Q: The target is the thiamine biosynthesis protein ThiS from Anaplasma ovis.

Target sequence: MKDVIDIKINGEKREIPAGSSLQHAVKEYECSAPFAVTVNNVLVTKAQYSEYALRSGDVVDIVYPMQGG

Starting antibody Fv: VH: QVQLQQSGPGLVKPSQTLSLTCAISGDSISNEDDDWNWIRQSPSRGLEWLGRIQYDDKWYNDYALSVKSRITINPDTSKNQFSLQLNSVTPEDTAVYYCARIWIGPILGLDIWGQGTLVTVSS VL: DIQMTQSPSSLSASVGDRVTITCRASQTVKNILAWYQQKPGKAPKLLIYAASNLQSGVPSRFSGSGSGTDFTLTISSLQPEDFATYYCQQLLPPSTFGQGTKVEIK

Here is the predicted structure of the unmutated complex.
């Protein structure tokens, strides 16, 4: 019924409902707060997550504490 | 306004433990939008990030590889402070030590710094 | 960990000059990069965050650009109070700083 969009989160392709916000994607991907989030290599601040509408082809990178360890 | 006030001794003998404290005012150490850091600066090494702690439902930490085996950063939530302990110091640990905040929410950068503490490691 | 290399190590310039300082990362840091100004005896002061965002209270003659591995801090018209050492920092844990660029004003 509603379309989905294709995005990448940390290099992995995901399908999410069209109209999803960055806040939705961060919550579904992660149980704890990330250190930083970029969309298409541009930082999106935590205050902006709920109003940032994702679009098909967006590349989301979530940087966690202790990443790499 | 947020302020960071450092305290601790300025002279430490080799092989002993360097201990510093950073007191926070105008913000909570448990604020999930904040990341609490220690940095040092010396003429030979420049600015060095040492480590950080962050509260998000529990405490997380990261340490620089160069000091990972000797460093501990601890929160003290009752005093709204965090500490640096660096074990087994040598003269190469002589530096000005800073505590600093990253305000992750609106700004990703060290926007508030303590006043700095010169620590000399000498016999 | 990610190494940050600044160029030049020092420079000398006149009031009114355009000054450009570069910072190169050994691998991508996206735009998670900050620039600092430090004057003798003082803690560093945040100038630029997220590669290009001007911190509140910083004069508009300062600007930052770049993403990925190559970053630039520009002072469009150097002022006497801009005599300082400038540092870049990538903020992906474990965080690292560039070695600094000393700007001297004649």
């Amino acid at each position: 019924m509603k379309d989905v969009i294709d995005i990448k989160i940390n290099g992995e392709k995901r399908e999410i409902p069209a109209g999803s916000s960055l806040q939705h994607a961060v919550k579904e991907y992660e149980c704890s707060a990330p250190f930083a989030v970029t969309v298409n290599n541009v930082l999106v601040t935590k205050a902006q997550y709920s109003e940032y509408a994702l679009r098909s082809g967006d590349v989301v990178d979530i940087v966690y504490p202790m990443q790499g360890g | 306004q947020v302020q960071l006030q450092q305290s601790g001794p300025g002279l430490v003998k080799p092989s002993q433990t360097l201990s510093l404290t950073c007191a926070i005012s105008g913000d909570s150490i448990s604020n999930e939008d904040d990341d609490w850091n220690w940095i040092r600066q010396s003429p030979s090494r420049g600015l060095e990030w040492l480590g950080r702690i962050q509260y998000d439902d529990k405490w997380y930490n990261d340490y620089a590889l160069s000091v990972k085996s000797r460093i501990t950063i601890n929160p003290d939530t009752s005093k709204n402070q965090f500490s640096l302990q660096l074990n087994s110091v040598t003269p190469e640990d002589t530096a000005v030590y800073y505590c600093a905040r990253i305000w992750i929410g609106p700004i990703l950068g060290l926007d508030i710094w303590g006043q700095g503490t010169l620590v000399t490691v000498s016999s | 960990d990610i190494q940050m290399t600044q160029s030049p190590s020092s420079l000398s310039a006149s009031v009114g000059d355009r000054v450009t300082i570069t910072c190169r990362a050994s691998q991508t840091v996206k735009n998670i990069l900050a620039w600092y100004q430090q004057k003798p005896g003082k803690a560093p002061k945040l100038l630029i965050y997220a590669a290009s965002n001007l911190q509140s209270g910083v004069p508009s003659r300062f600007s930052g650009s770049g993403s990925g591995t190559d970053f630039t801090l520009t002072i469009s018209s150097l002022q006497p109070e801009d005599f300082a050492t400038y540092y870049c920092q990538q903020l992906l844990p474990p965080s690292t700083f560039g070695q600094g660029t000393k700007v001297e004003i004649k």

A: All structures and binding outcomes here are computed, not measured.

Q: Numbering each chain sequentially, true or false: heavy aspartate 56 to tyrosine plus heavy proline 106 to glutamate weakens predicted binding.

A: False, it strengthens it, making this candidate the current lead. The starting design has no reliable placement. Now Tyr56 lies against target Ser32, Ala33 and Pro34, while Glu106 grazes target Thr45 and Ala47. A flat ring plausibly suits those small residues, though either substitution could be responsible.

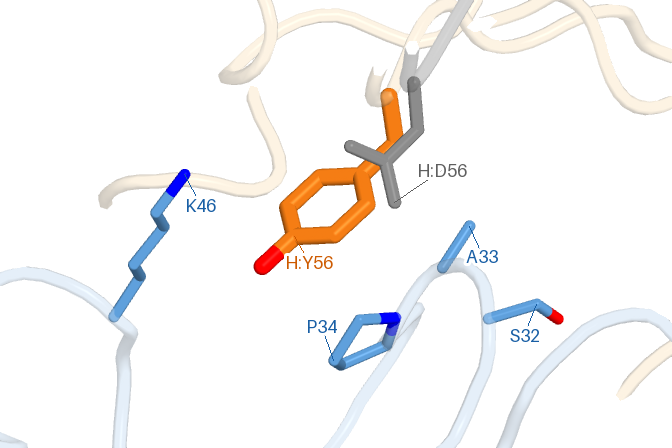
Heavy aspartate 56 to tyrosine near target Ser32, Ala33, Pro34 and Lys46, with the old side chain gray, the new orange and the target blue. Here and below, any dashes link polar atoms that lie close in one sampled model; the text counts only contacts that most of the models share.

Q: Would you expect heavy glycine 105 to leucine to loosen the hold?

A: No, the predicted hold tightens, and this becomes the current lead. Glycine already forms backbone hydrogen bonds with target Lys46 and Ala47. Leucine keeps them and rests its side chain against both residues, probably burying more nonpolar surface.

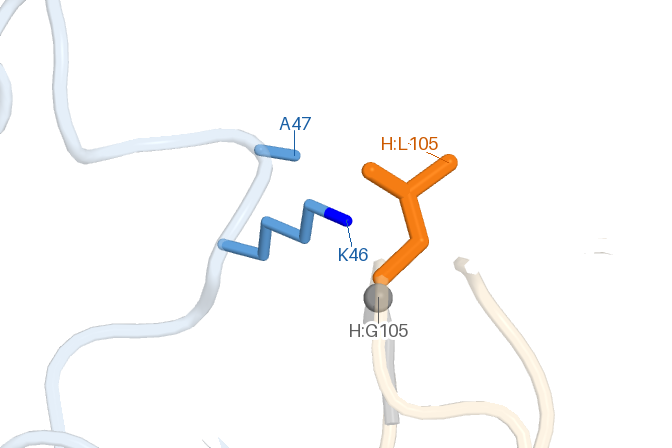
Heavy glycine 105 to leucine beside target Lys46 and Ala47.

Q: Is heavy arginine 52 to valine affinity-enhancing, affinity-reducing or neutral?

A: Affinity-reducing, as predicted. Arg52 leans on target Phe35, which the shorter valine seemingly cannot reach. New contacts elsewhere, including light Leu91 against that ring, do not compensate.

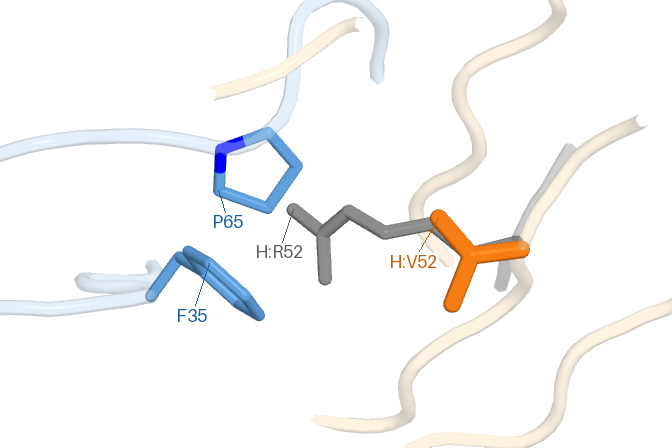
Heavy arginine 52 to valine near target Phe35 and Pro65.

Q: Would light isoleucine 32 to phenylalanine be a step backward?

A: Yes, predicted binding worsens sharply. Ile32 sits against target Thr38, but with phenylalanine the antibody has no dependable placement. The ring may be too bulky here.

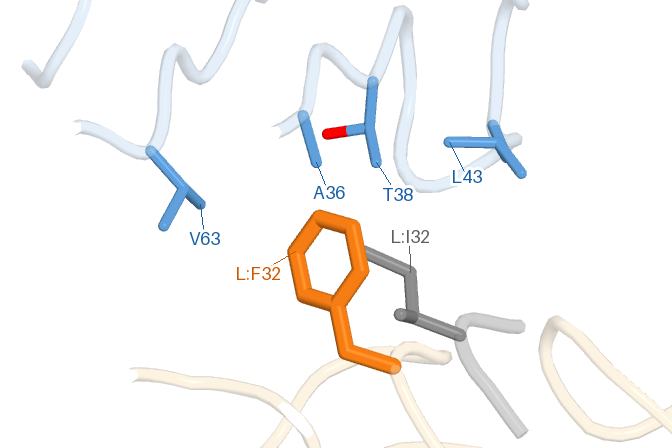
Light isoleucine 32 to phenylalanine near target Ala36, Thr38, Leu43 and Val63.

Q: Would heavy arginine 52 to phenylalanine with heavy isoleucine 104 to valine strengthen the grip?

A: No, the modelled grip is far weaker. Both original residues contact target Phe35. Phe52 keeps that contact and adds target Pro65, while Val104 leaves the ring and only brushes target Lys46. This candidate alone cannot apportion the loss.

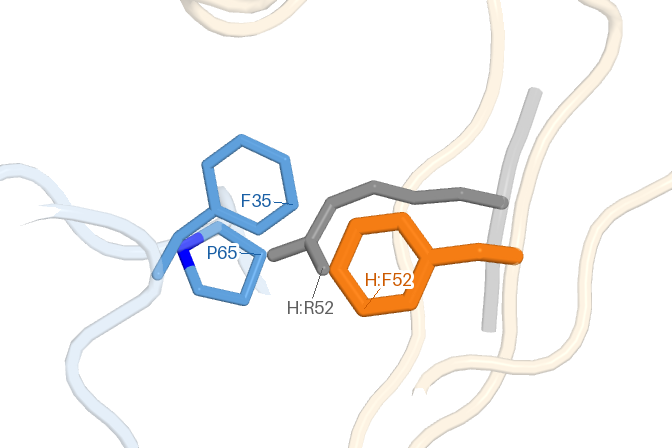
Heavy arginine 52 to phenylalanine near target Phe35 and Pro65.

Q: Is heavy tyrosine 56 to leucine deleterious?

A: Yes, it is predicted to be. Of target Ser32, Ala33 and Pro34, leucine retains only Ala33, suggesting that the ring's breadth matters. Heavy Ile104 also loses target Phe35, and heavy Leu105 its backbone bond to target Lys46.

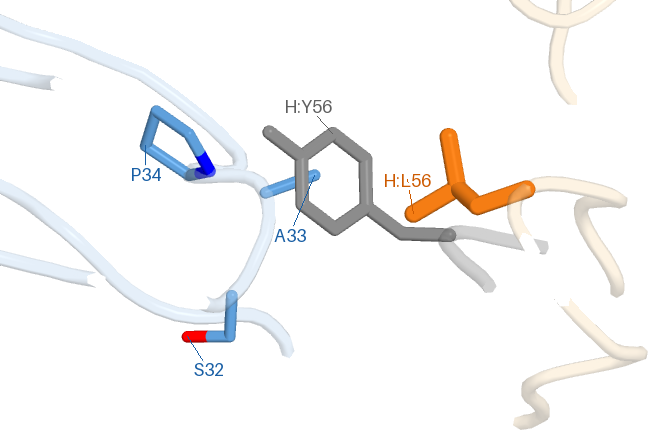
Heavy tyrosine 56 to leucine beside target Ser32, Ala33 and Pro34.

Q: True or false: heavy isoleucine 104 to valine alone makes a weaker binder.

A: False; predicted binding barely shifts, and the current lead keeps isoleucine. Valine still meets target Phe35, while heavy Leu105 trades target Ala47 for Pro34 and Phe35. The earlier pair's loss therefore probably comes from Phe52 or the combination.

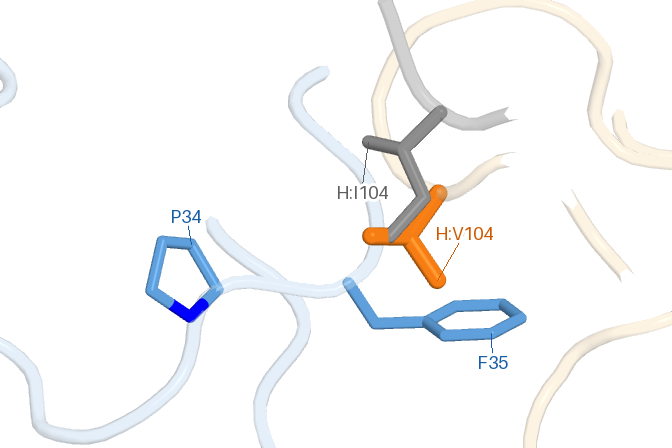
Heavy isoleucine 104 to valine beside target Pro34 and Phe35.

Q: Would you expect heavy aspartate 35 to glutamate with heavy leucine 108 to arginine to loosen the hold?

A: Yes, the computed hold loosens greatly. Asp35 touches target Phe35, and Leu108 covers target Phe35, Ala36 and Leu43; afterward, no trustworthy arrangement emerges. Burying a charge in that hydrophobic patch could be costly, although the longer glutamate may also interfere.

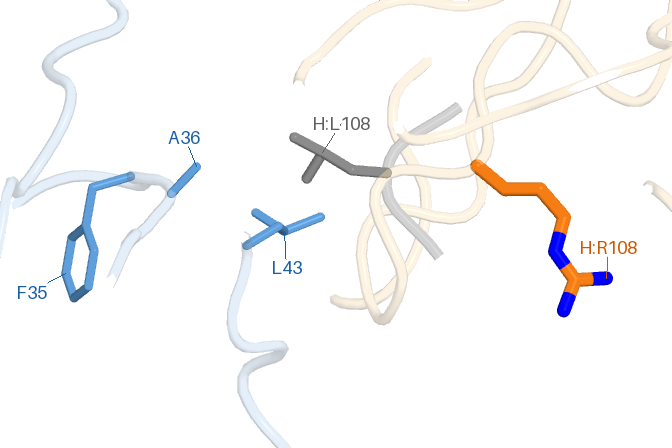
Heavy leucine 108 to arginine near target Phe35, Ala36 and Leu43.

Q: How would you classify heavy tryptophan 103 to tyrosine with light isoleucine 32 to leucine?

A: Strongly affinity-enhancing in the predictions, so both enter the current lead. Neither residue at heavy 103 touches the target consistently. Light Leu32 keeps target Thr38 and adds Leu43, which light Ala50 now meets too. Leucine's branching may fit better, but an indirect contribution from Tyr103 remains possible.

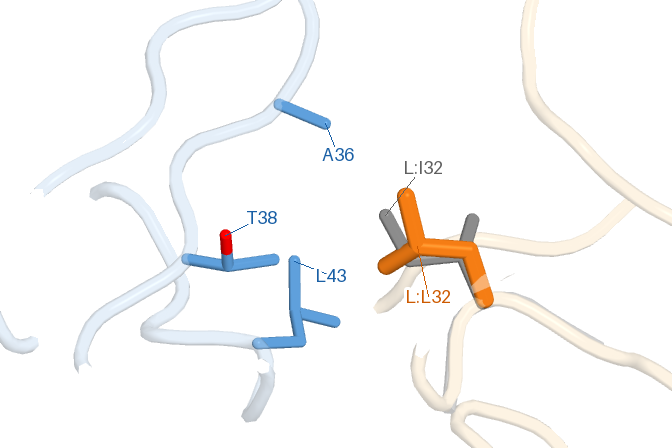
Light isoleucine 32 to leucine near target Ala36, Thr38 and Leu43.

Q: Would heavy tyrosine 56 to arginine with heavy leucine 105 to serine be a step backward?

A: Yes, a large predicted one. Arg56 hydrogen-bonds to the backbone of target Ala33 but gives up target Ser32 and Pro34. Ser105 keeps the backbone bonds to target Lys46 and Ala47 without leucine's packing. Lost coverage at either site may outweigh the new bond.

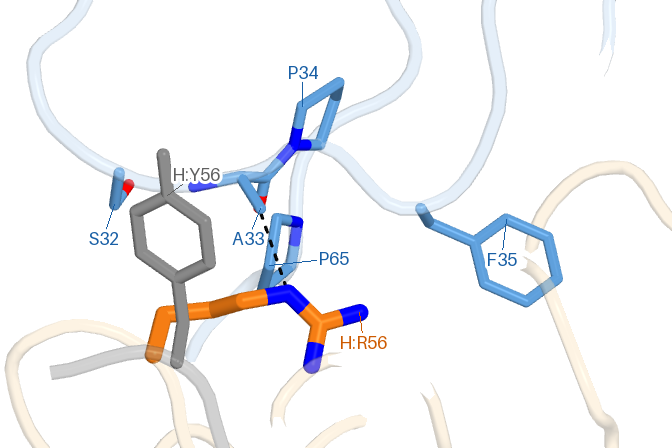
Heavy tyrosine 56 to arginine near target Ser32, Ala33, Pro34, Phe35 and Pro65.

Q: Would light leucine 92 to valine strengthen the grip?

A: No, it weakens the predicted grip. Both side chains merely skim target Val63, so the contacts leave this unexplained.

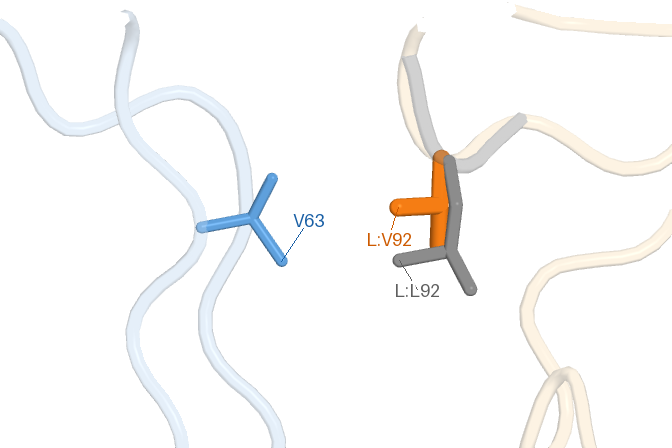
Light leucine 92 to valine near target Val63.

Q: Is heavy arginine 52 to serine with heavy leucine 105 to phenylalanine deleterious?

A: Yes, deleterious to modelled binding. Phe105 preserves leucine's contacts with target Lys46 and Ala47, but Ser52 loses target Phe35, and heavy Tyr56 slips off target Ser32. This echoes valine at 52, without clearing Phe105.

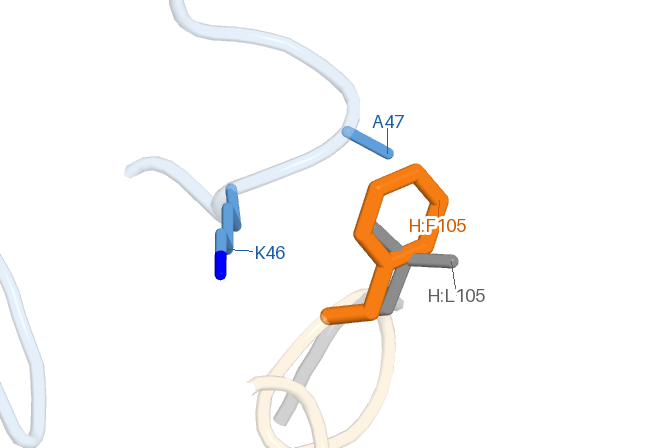
Heavy leucine 105 to phenylalanine beside target Lys46 and Ala47.

Q: True or false: heavy glutamate 32 to leucine with heavy tyrosine 60 to proline weakens binding.

A: True, it is predicted to become much weaker. Leu32 retains the hydrogen bond from its backbone to target Lys46, though it removes a nearby negative charge. Pro60 abandons tyrosine's contacts with target Ser32, Ala33 and Pro65, only grazing Gln67. Heavy Gln54 and Tyr56 also lose their contacts with target Pro34, so proline may disturb the loop.

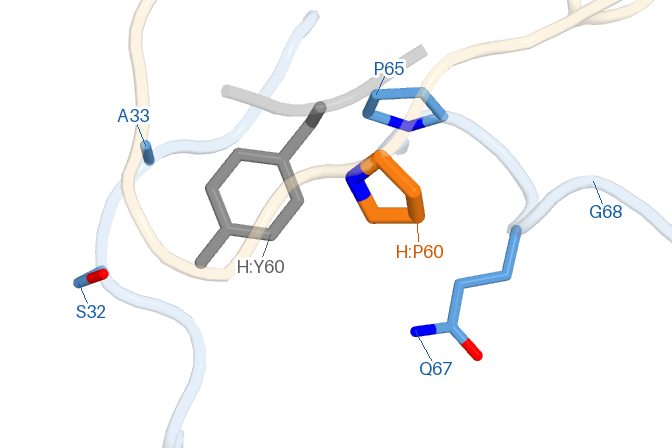
Heavy tyrosine 60 to proline near target Ser32, Ala33, Pro65, Gln67 and Gly68.

Q: Would you expect heavy leucine 108 to phenylalanine with light leucine 91 to threonine to loosen the hold?

A: Yes, the predicted hold is far looser. Phe108 still covers target Phe35, Ala36 and Leu43, and light 91 remains marginal to Phe35. However, heavy Ile102 loses target Phe35 and light Ala50 loses target Leu43. The larger ring might displace its neighbors, but the substitutions' effects are entangled.

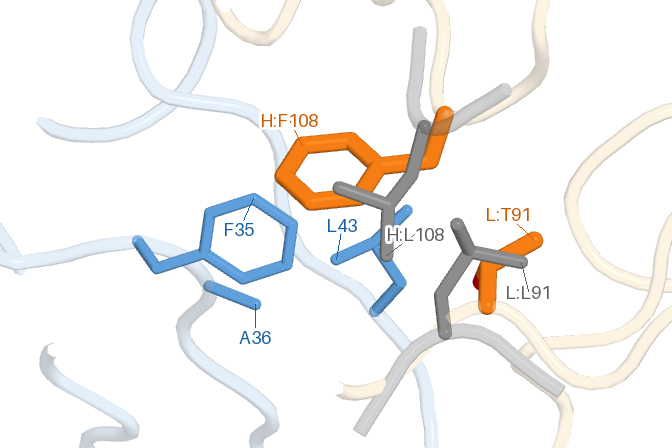
Heavy leucine 108 to phenylalanine and light leucine 91 to threonine near target Phe35, Ala36 and Leu43.

Q: Does heavy leucine 105 to alanine enhance affinity, reduce it or leave it alone?

A: It greatly reduces predicted affinity. Alanine keeps the backbone bonds to target Lys46 and Ala47 and adds one to Thr45, but loses leucine's packing. Together with glycine's result, this suggests that side-chain bulk matters here.

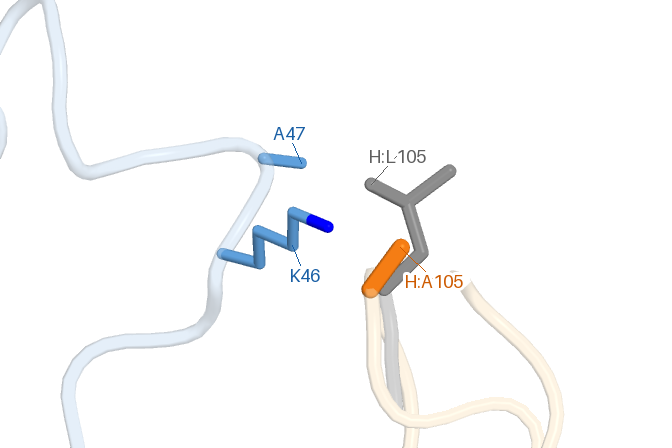
Heavy leucine 105 to alanine beside target Lys46 and Ala47.

Q: Would heavy leucine 105 to serine with heavy glutamate 106 to valine be a step backward?

A: Yes, computed binding falls steeply. Serine mirrors alanine, bonding to target Thr45, Lys46 and Ala47 without leucine's nonpolar contact. Position 106 stays peripheral, and light Asn31 loses its backbone bond with target Asn41. Shrinking 105 could suffice, though valine may contribute.

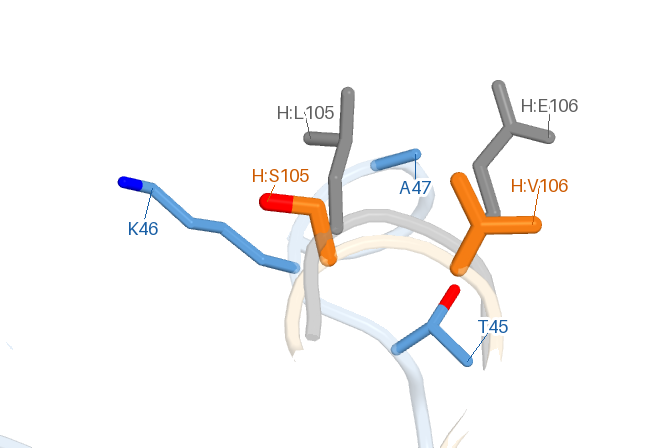
Heavy leucine 105 to serine and heavy glutamate 106 to valine near target Thr45, Lys46 and Ala47.

Q: Would heavy leucine 108 to phenylalanine with light asparagine 31 to serine strengthen the grip?

A: No, the predicted grip weakens greatly. Phe108 keeps target Ala36 and Leu43 but loses Phe35. Asn31 hydrogen-bonds to the backbones of target Asn41 and Leu43 and rests against Val42, whereas serine hardly reaches them. Either loss could matter.

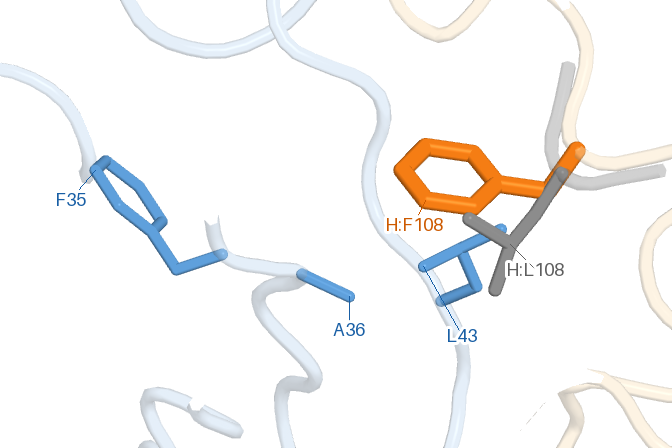
Heavy leucine 108 to phenylalanine near target Phe35, Ala36 and Leu43.

Q: Is heavy aspartate 33 to serine deleterious?

A: Yes, severely so in the predictions. Asp33 forms a salt bridge with target Lys46, while uncharged serine makes no lasting contact. That charge pairing appears important.

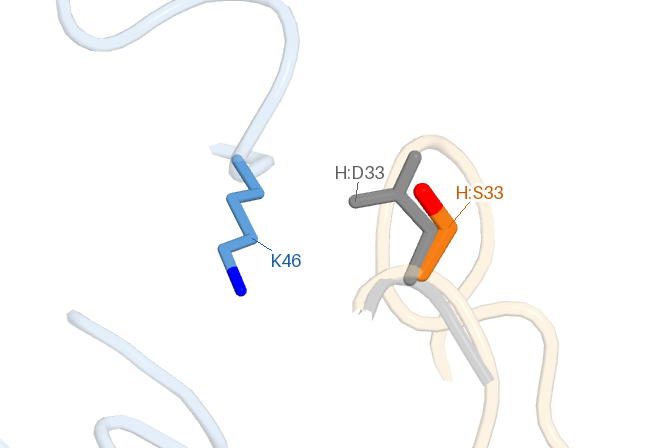
Heavy aspartate 33 to serine near target Lys46.

Q: Which candidate is best overall?

A: The one carrying heavy Tyr56, Tyr103, Leu105 and Glu106 with light Leu32. It is predicted to bind far better than the start, with a confidently modelled interface.

Final sequence: VH: QVQLQQSGPGLVKPSQTLSLTCAISGDSISNEDDDWNWIRQSPSRGLEWLGRIQYYDKWYNDYALSVKSRITINPDTSKNQFSLQLNSVTPEDTAVYYCARIYILEILGLDIWGQGTLVTVSS VL: DIQMTQSPSSLSASVGDRVTITCRASQTVKNLLAWYQQKPGKAPKLLIYAASNLQSGVPSRFSGSGSGTDFTLTISSLQPEDFATYYCQQLLPPSTFGQGTKVEIK

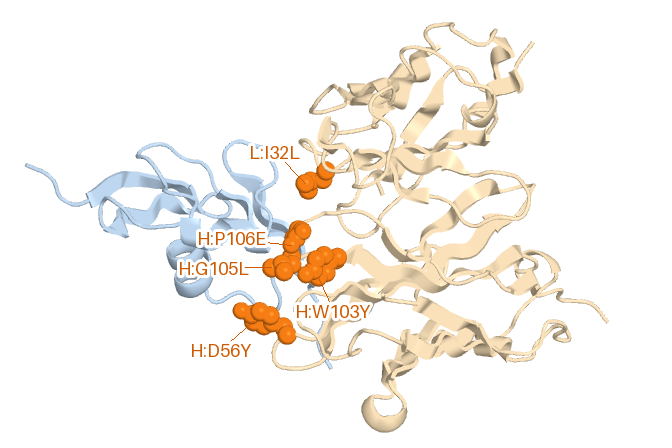
The whole final complex, with the target pale blue, the binder pale orange and side chains that differ from the start as orange spheres.

Q: What does this target want from a binder?

A: The predictions favor close packing around target Phe35, supplied by heavy Asp35, Arg52, Ile102, Ile104 and Leu108 and light Pro93, with valine tolerated at heavy 104. They favor broad tyrosine rings at heavy 56 and 60 over target Ser32 and Ala33. At target Lys46, they favor a negative charge from heavy Asp33, alongside backbone bonding and a leucine side chain at heavy 105. On the light chain, Leu32 suits target Thr38 and Leu43, Asn31 bonds to the neighboring target backbone, and Lys30 pairs with target Asp61.

They disfavor small residues at heavy 105, shortening heavy 52 or light 92, removing the charge at heavy 33, and an aromatic ring at light 32. Phenylalanine at heavy 52, phenylalanine or arginine at heavy 108, and proline at heavy 60 also look unfavorable, though that evidence comes only from paired substitutions.